# Shaping an antibody around a lysine of SpoVG

A lysine projects from a loop of the target, the SpoVG protein of Brucesealvirus, and both chains of our starting antibody Fv gather around it. What should surround such a residue and its neighbours? Every structure and every change in binding here is computed, and none is confirmed by measurement.

Target: MNITSVRVGIIPNPKNSIVGMATIEIDKCLVLSSMKIVEGKNGLFVSMPSMKGKDKEGKDGYRDVFYFMDKSKIDKLNEVIIAEYIKKSGESMEPVSDGDIPF

Starting design: VH: QVQLVQSGAEVKKPGSSVKVSCKASGYKFSISVIHWVRQAPGQGLEWMGIILVRLKKTYYNQRFKGRVTITADESTSTAYMELSSLRSEDTAVYYCARTDLYYGAAAYWGQGTLVTVSS VL: DIVMTQTPLSLSVTPGQPASISCRSSQSLLNSLGITYLHWYLQKPGQSPQLLIYKVSNRFSGVPDRFSGSGSGTDFTLKISRVEAEDVGVYYCMQGTKTPDTFGQGTKLEIK

Here is the predicted structure of the unmutated complex.
């Protein structure tokens, strides 16, 4: 599988820990959107979109809208998204790579 | 390159306050997480607190019971730590350090500021 | 607060020999996202701390590959495969998983 596009939206004046949003395109055929970029005391991490709902035990909770079952894919995805956020928020005018990113 | 340059050494009397500055360069200051860490003579490292500069959010070590105030001024790219009601046991070298946003660790350290509290 | 316990507190090593430092936390350092914020620092004599290893096992930029970190949960180890004169100083483990962040007591490494 290849990440064929990465787009990051910076939230300019965040009111909470969510500082950006991410959208990726996989193999030019699948778009995954609404991933959150979160800033904490330990830096940035990517949160999958989630919805309020009941779990199997009937308790209020959150469930991811989508997820990757392979941790190495999750780790690579996070790396790519966070790198793009830092580049864009760091004011770099360097050209963004158009190439596919195998993962 | 990322650099953190701290204000000079200070000698203070008990009961007073000290404000140490930490000027940053070589990165976008607004996306910074700045730690403050101290080291008493011959002792280990003690975490005091942090500020997430863009969010203006602070976390403090409750051991200091509100004596510590951490702030930042984006216009001068400077973080500050103020310690009030100084005691002789507050004599220490005070460090600022920046968390690398990707690695999640304090990777860039200032040179340290010696604060001596004596009568 | 999470207590970080280092052993040994002092280490004297012949140049070229290996060294190993243990760090044990009073609680698991694994967070809900599967990340362990356990870091190793070296403070050389008269200097500020410098980052060696972040998130258990990752070498920071410019750190020689003779330094390695391992461990999980509550038990962590820093290893130096071949100690050099420049490695002298005090080594600290540090956790960022739970506030307040806490350091181990330090391990002083000296050359025999």
């Amino acid at each position: 599988m290849n990440i064929t596009s990465v787009r990051v939206g910076i939230i300019p004046n965040p009111k909470n820990s969510i500082v950006g949003m991410a959208t990726i395109e996989i193999d030019k055929c699948l778009v995954l959107s609404s991933m959150k970029i979160v800033e904490g005391k330990n830096g940035l991490f990517v949160s999958m979109p989630s919805m309020k709902g009941k779990d199997k035990e009937g308790k209020d909770g959150y469930r991811d809208v989508f997820y990757f079952m392979d941790k190495s894919k999750i780790d690579k995805l996070n790396e790519v998204i966070i790198a793009e956020y830092i580049k864009k928020s760091g004011e770099s005018m360097e050209p963004v790579s158009d190439g596919d990113i195998p993962f | 390159q990322v650099q953190l340059v701290q204000s000079g050494a200070e000698v203070k009397k008990p009961g007073s306050s000290v404000k140490v500055s930490c000027k940053a360069s070589g990165y976008k200051f607004s996306i910074s997480v700045i730690h403050w860490v101290r080291q008493a003579p011959g002792q280990g490292l003690e975490w005091m607190g942090i500020i997430l500069v863009r969010l203006k959010k602070t976390y403090y070590n409750q051991r200091f019971k509100g004596r510590v105030t951490i702030t930042a001024d984006e216009s001068t790219s400077t973080a500050y730590m103020e310690l009030s009601s100084l005691r002789s046991e507050d004599t220490a070298v005070y460090y600022c350090a920046r968390t690398d946003l990707y690695y999640g660790a304090a990777a860039y350290w200032g040179q340290g500021t010696l604060v001596t509290v004596s009568s | 607060d999470i207590v970080m316990t280092q052993t040994p507190l002092s280490l004297s090593v012949t140049p070229g020999q290996p060294a190993s430092i243990s760090c044990r936390s009073s609680q698991s350092l694994l967070n809900s996202l599967g990340i362990t914020y356990l870091h190793w620092y070296l403070q050389k004599p008269g200097q500020s701390p410098q980052l060696l290893i972040y998130k258990v096992s990752n070498r920071f930029s410019g750190v020689p590959d003779r330094f390695s970190g391992s461990g999980s949960g509550t038990d962590f180890t820093l290893k130096i495969s071949r100690v050099e004169a420049e490695d002298v100083g005090v080594y600290y483990c540090m956790q960022g998983t739970k506030t307040p962040d806490t350091f181990g007591q330090g391990t002083k490494l000296e050359i025999k």

H: and L: mark the antibody's heavy and light chains, and residues without a prefix belong to the target. Numbering is sequential along each chain.

## 1. H:R54V and H:T99H

H:R54, in CDR-H2, rests against P14 and hydrogen-bonds to Y85, while H:T99, in CDR-H3, grazes K41, N42 and G43. Which way does binding move with valine and histidine in their places?

Sharply downward, by prediction, and no reliable pose emerges. Valine lacks arginine's reach and hydrogen bonding, but either substitution could be responsible.

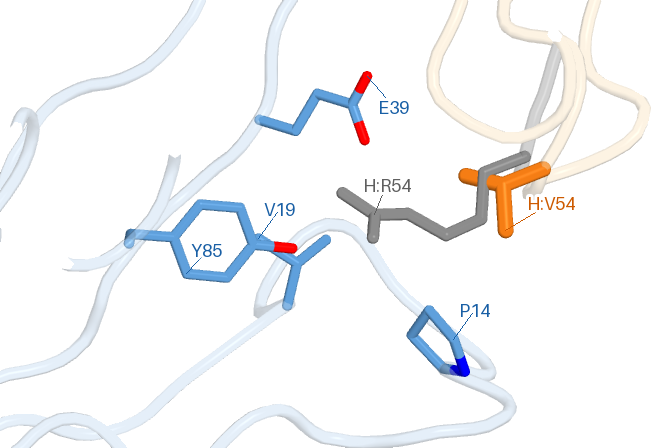
H:R54V overlaid on the earlier pose, with the old side chain gray, the new one orange, and target residues P14, V19, E39 and Y85 blue. Here and below, any dashes link polar atoms that lie close in one sampled model; the text follows the consensus of the predictions, so the two can differ.

## 2. H:L52Y

H:L52, in CDR-H2, lies along E39, G40 and K41. Would ordering the tyrosine version give us a better binder?

No, a far worse one is predicted, with no dependable placement. The ring may be too bulky this close to the loop.

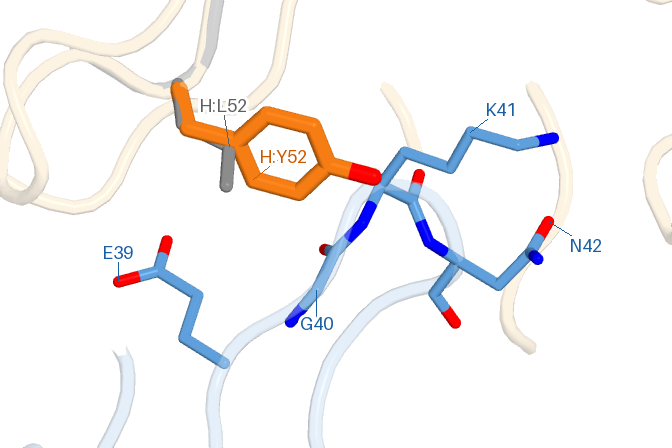
H:L52Y overlaid on the earlier pose, beside E39, G40, K41 and N42.

## 3. L:Y37F and L:D101R

L:Y37, in CDR-L1, contacts N42, and L:D101, in CDR-L3, forms a salt bridge with K41. How do phenylalanine and arginine affect the favourability of binding?

Computed favourability goes down, and the pose is uncertain. Facing K41 with another positive charge is the likely problem, though the lost hydroxyl could matter too.

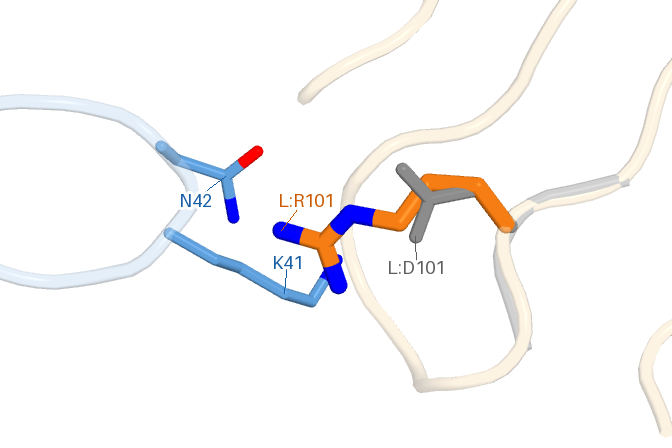
L:D101R overlaid on the earlier pose, near K41 and N42.

## 4. H:K57R and L:L33R

H:K57, in CDR-H2, has no lasting contact, and L:L33, in CDR-L1, leans on F45. Where does binding go if both become arginine?

Upward, in the model, and this candidate becomes the running best. H:R57 hydrogen-bonds to S17, while L:R33 still lies against F45. The added bond may help, and arginine can pack well on aromatic rings, but we cannot divide the credit.

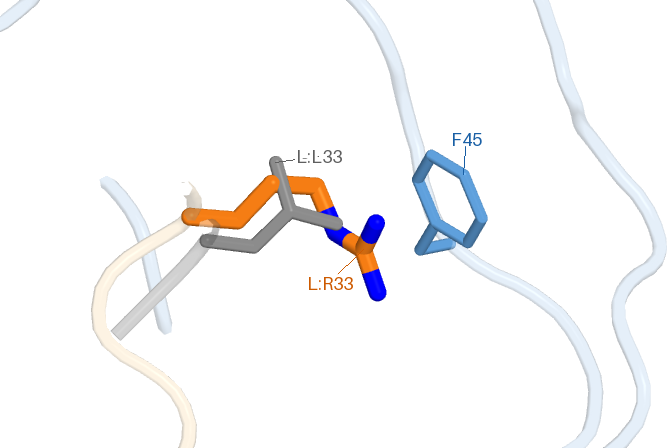
L:L33R beside F45.

## 5. H:K28H and L:G96Y

H:K28, in CDR-H1, now hydrogen-bonds to the backbone of S89 and, through its own backbone, to E91. The backbone of L:G96, in CDR-L3, bonds to K41 and N42. Would histidine and tyrosine make a better binder?

No, predicted binding is far worse, without a credible pose. A large ring replacing glycine plausibly crowds the lysine's loop, although this pair alone cannot establish that.

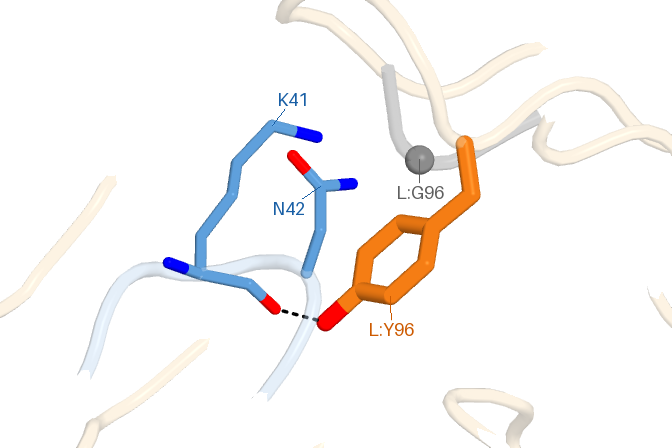
L:G96Y beside K41 and N42.

## 6. H:K28H

Now take only the histidine, replacing the lysine that bonds to S89 and E91. Does binding become more or less favourable?

It is predicted to stay about the same, so we keep H:K28. Histidine merely brushes S89 and G90, which suggests that the old bonds are dispensable and that L:G96Y caused the previous drop.

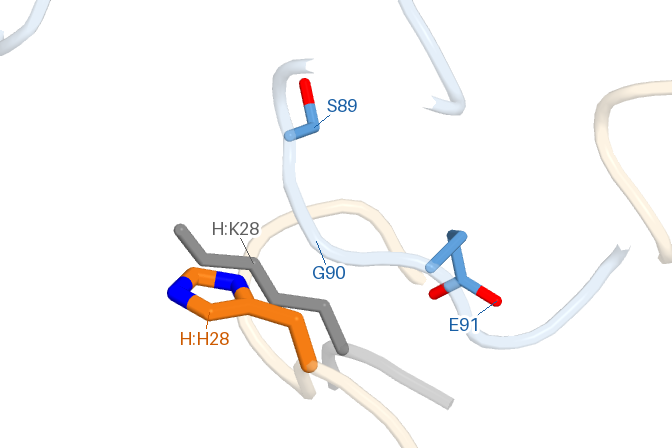
H:K28H near S89, G90 and E91.

## 7. H:Y102N and L:Y37L

H:Y102, in CDR-H3, hydrogen-bonds to E79 and sits against E79, I82 and M93, while L:Y37 meets N42. In which direction do asparagine and leucine take binding?

Downward, the calculation says. H:N102 only skims I82 and I86, although L:L37 retains contact with N42 and H:I31 gains one with S89. Losing either aromatic ring could account for the decline.

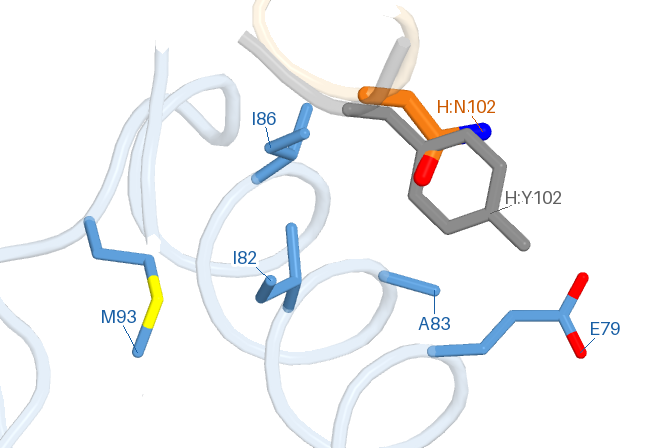
H:Y102N near E79, I82, A83, I86 and M93.

## 8. H:Y27E and H:Y102A

H:Y27, in CDR-H1, hardly reaches E91. If it becomes glutamate, and alanine replaces the H:Y102 ring against E79, I82 and M93, have we a better binder to order?

No, a roughly equivalent one is expected, and the running best stands. H:E27 makes no stable contact, and H:A102 grazes I82 and I86. New hydrogen bonds to the target backbone may compensate, from H:K28 to I86 and from H:R54 to I11 and P12. The H:Y102 ring thus seems replaceable, at least in this combination.

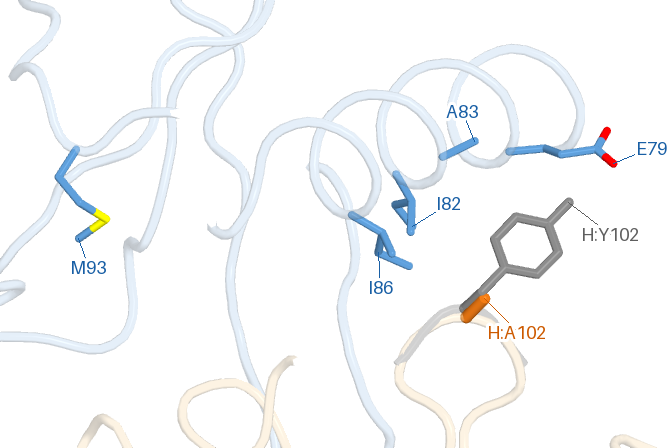
H:Y102A near E79, I82, A83, I86 and M93.

## 9. H:R54L and L:Y37T

H:R54 engages P14 and Y85, and L:Y37 rests on N42. What do leucine and threonine do to the thermodynamics?

Modelled binding becomes far less favourable, with no trustworthy pose. Both candidates lacking H:R54 fare badly, which suggests that it matters, though each carries a second substitution.

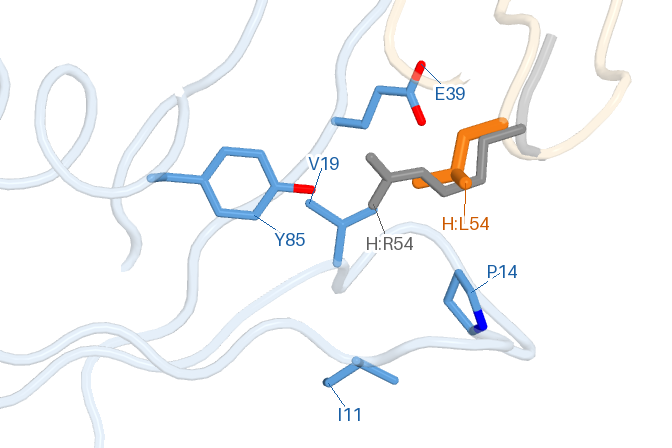
H:R54L among I11, P14, V19, E39 and Y85.

## 10. H:L52Y and H:L55K

H:L52 lines E39, G40 and K41, and its CDR-H2 neighbour H:L55 touches P14, S17 and E39. Does binding rise or fall with tyrosine and lysine?

It is predicted to fall. H:Y52 and H:K55 hydrogen-bond to the backbones of K41 and E39 respectively, but the pose shifts, H:I50 leaves K41, and H:R57 loses S17. Accommodating the pair apparently costs more than the new bonds repay.

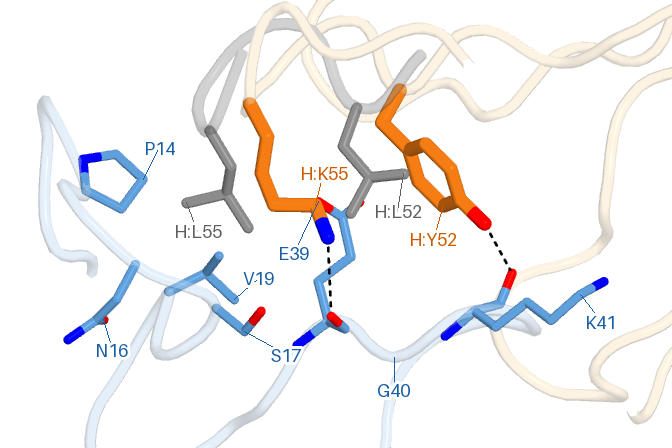
H:L55K and H:L52Y near P14, S17, E39, G40 and K41.

## 11. H:L52G and H:T99Q

Suppose glycine replaces that same leucine along E39 to K41, and glutamine replaces H:T99, which lightly touches K41 to G43. Would this candidate be a better one to order?

No, it is expected to bind worse. H:Q99 bonds to the K41 backbone and contacts N42, but H:G52 scarcely meets E39. The bond from H:R57 to S17 disappears, as does the backbone bond between H:L101 and L44. Lost leucine packing may loosen the fit, or glutamine may disturb it.

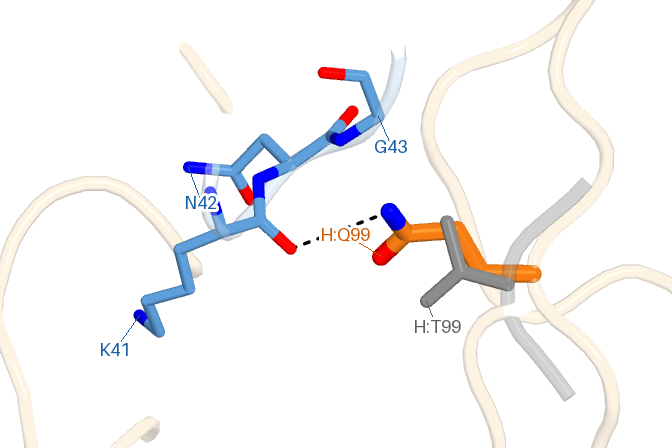
H:T99Q beside K41, N42 and G43.

## 12. H:L55Y and L:D101P

H:L55 covers P14, S17 and E39, and L:D101 pairs with K41. How favourable is binding with tyrosine and proline instead?

Much less so, by computation, and no convincing pose is found. Proline cannot supply the salt bridge and may distort CDR-L3, while tyrosine could add crowding.

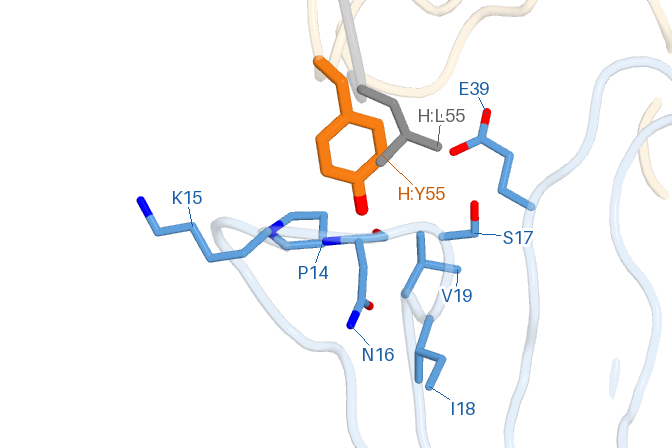
H:L55Y overlaid on the earlier pose, near P14, N16, S17, V19 and E39.

## 13. H:V33Q

H:V33, in CDR-H1, sits against K41. Which way does glutamine send binding?

Strongly upward, in the prediction, giving a new running best. H:Q33 hydrogen-bonds to E39 and to the backbones of G40 and G43. Elsewhere, H:K28 and H:I31 gain packing against S89, and H:L101 against I86, while H:L52 loses G40 and H:Y102 its bond to E79. The amide probably satisfies polar groups on the loop that valine cannot.

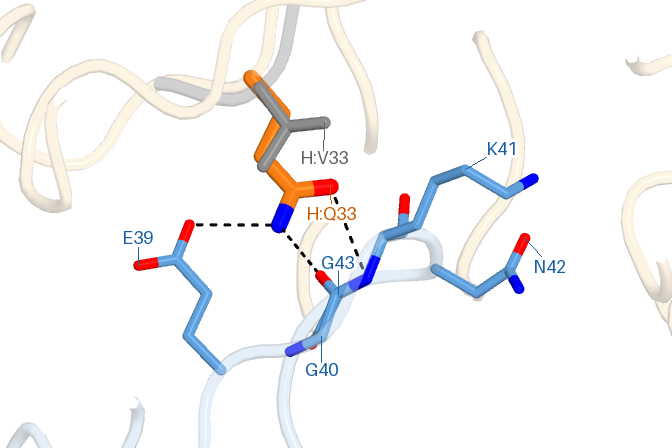
H:V33Q beside E39, G40, K41, N42 and G43.

## 14. H:L52D and H:Y59Q

H:L52 now contacts E39 and K41, and H:Y59, also in CDR-H2, flanks K41. Would aspartate and glutamine buy us a better binder?

No, the forecast is a far worse one, with its pose unresolved. An acid near K41 sounds attractive, but it may repel E39, and the pair probably strips packing from the lysine's hydrocarbon stem.

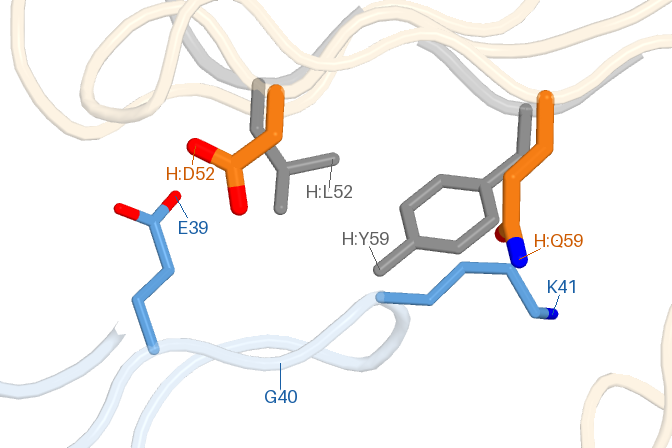
H:L52D and H:Y59Q overlaid on the earlier pose, beside E39, G40 and K41.

## 15. L:K98H and L:T99I

In CDR-L3, L:K98 has no persistent contact, and L:T99 just brushes K41. What happens to the favourability of binding with histidine and isoleucine?

It is computed to go up, and both substitutions are kept. L:I99 packs against K41, while L:H98 has no consistent partner. Better enclosure of the lysine is the likely reason, though neither substitution is tested alone.

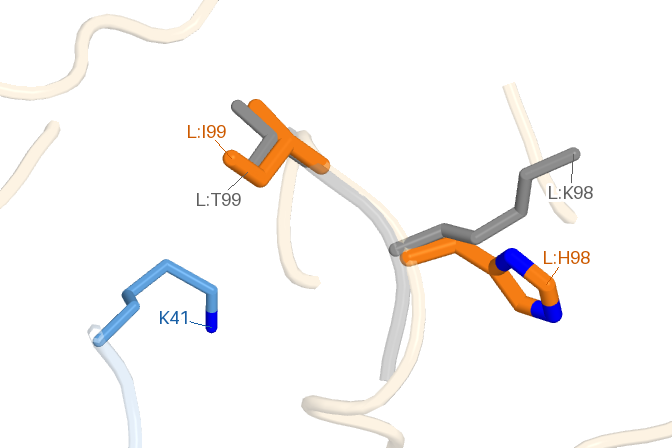
L:T99I and L:K98H shown with K41.

## What does this target want?

Candidate 15 is the overall best, with far better predicted binding than the start and a confidently modelled interface. It carries H:V33Q, H:K57R, L:L33R, L:K98H and L:T99I.

Final design: VH: QVQLVQSGAEVKKPGSSVKVSCKASGYKFSISQIHWVRQAPGQGLEWMGIILVRLKRTYYNQRFKGRVTITADESTSTAYMELSSLRSEDTAVYYCARTDLYYGAAAYWGQGTLVTVSS VL: DIVMTQTPLSLSVTPGQPASISCRSSQSLLNSRGITYLHWYLQKPGQSPQLLIYKVSNRFSGVPDRFSGSGSGTDFTLKISRVEAEDVGVYYCMQGTHIPDTFGQGTKLEIK

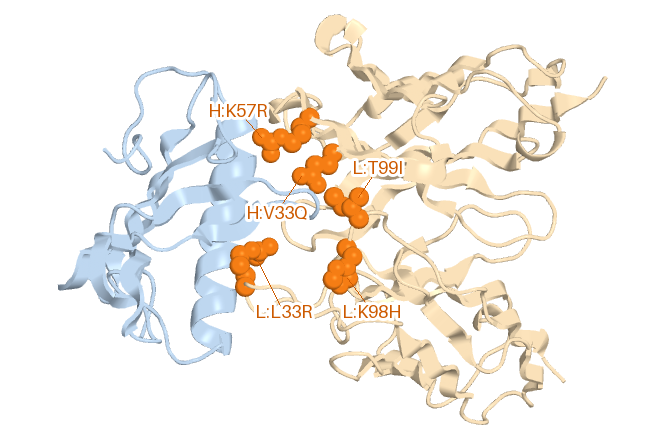
The final complex, with the target pale blue, the binder pale orange, and side chains that differ from the start as orange spheres.

The predictions favour enclosing K41 with nonpolar and aromatic side chains, H:I50, H:L52, H:Y59 and L:I99, and meeting its charge with L:D101. Its loop wants hydrogen bonds, from the backbone of L:G96 and from H:Q33, the clearest single gain. Nearby, L:Y37 contacts N42, H:L101 pairs its backbone with L44, and L:R33 covers F45. Long polar side chains suit the flank, where H:R54 reaches Y85 and H:R57 reaches S17. H:K28 and H:Y102 appear more negotiable.

The predictions argue against tyrosine in place of H:L52 and, by inference, bulk at L:G96. With less certainty, because the substitutions come in pairs, they also discourage shrinking or charging H:L52, removing the acid at L:D101, and replacing H:R54, H:L55, H:T99 or L:Y37.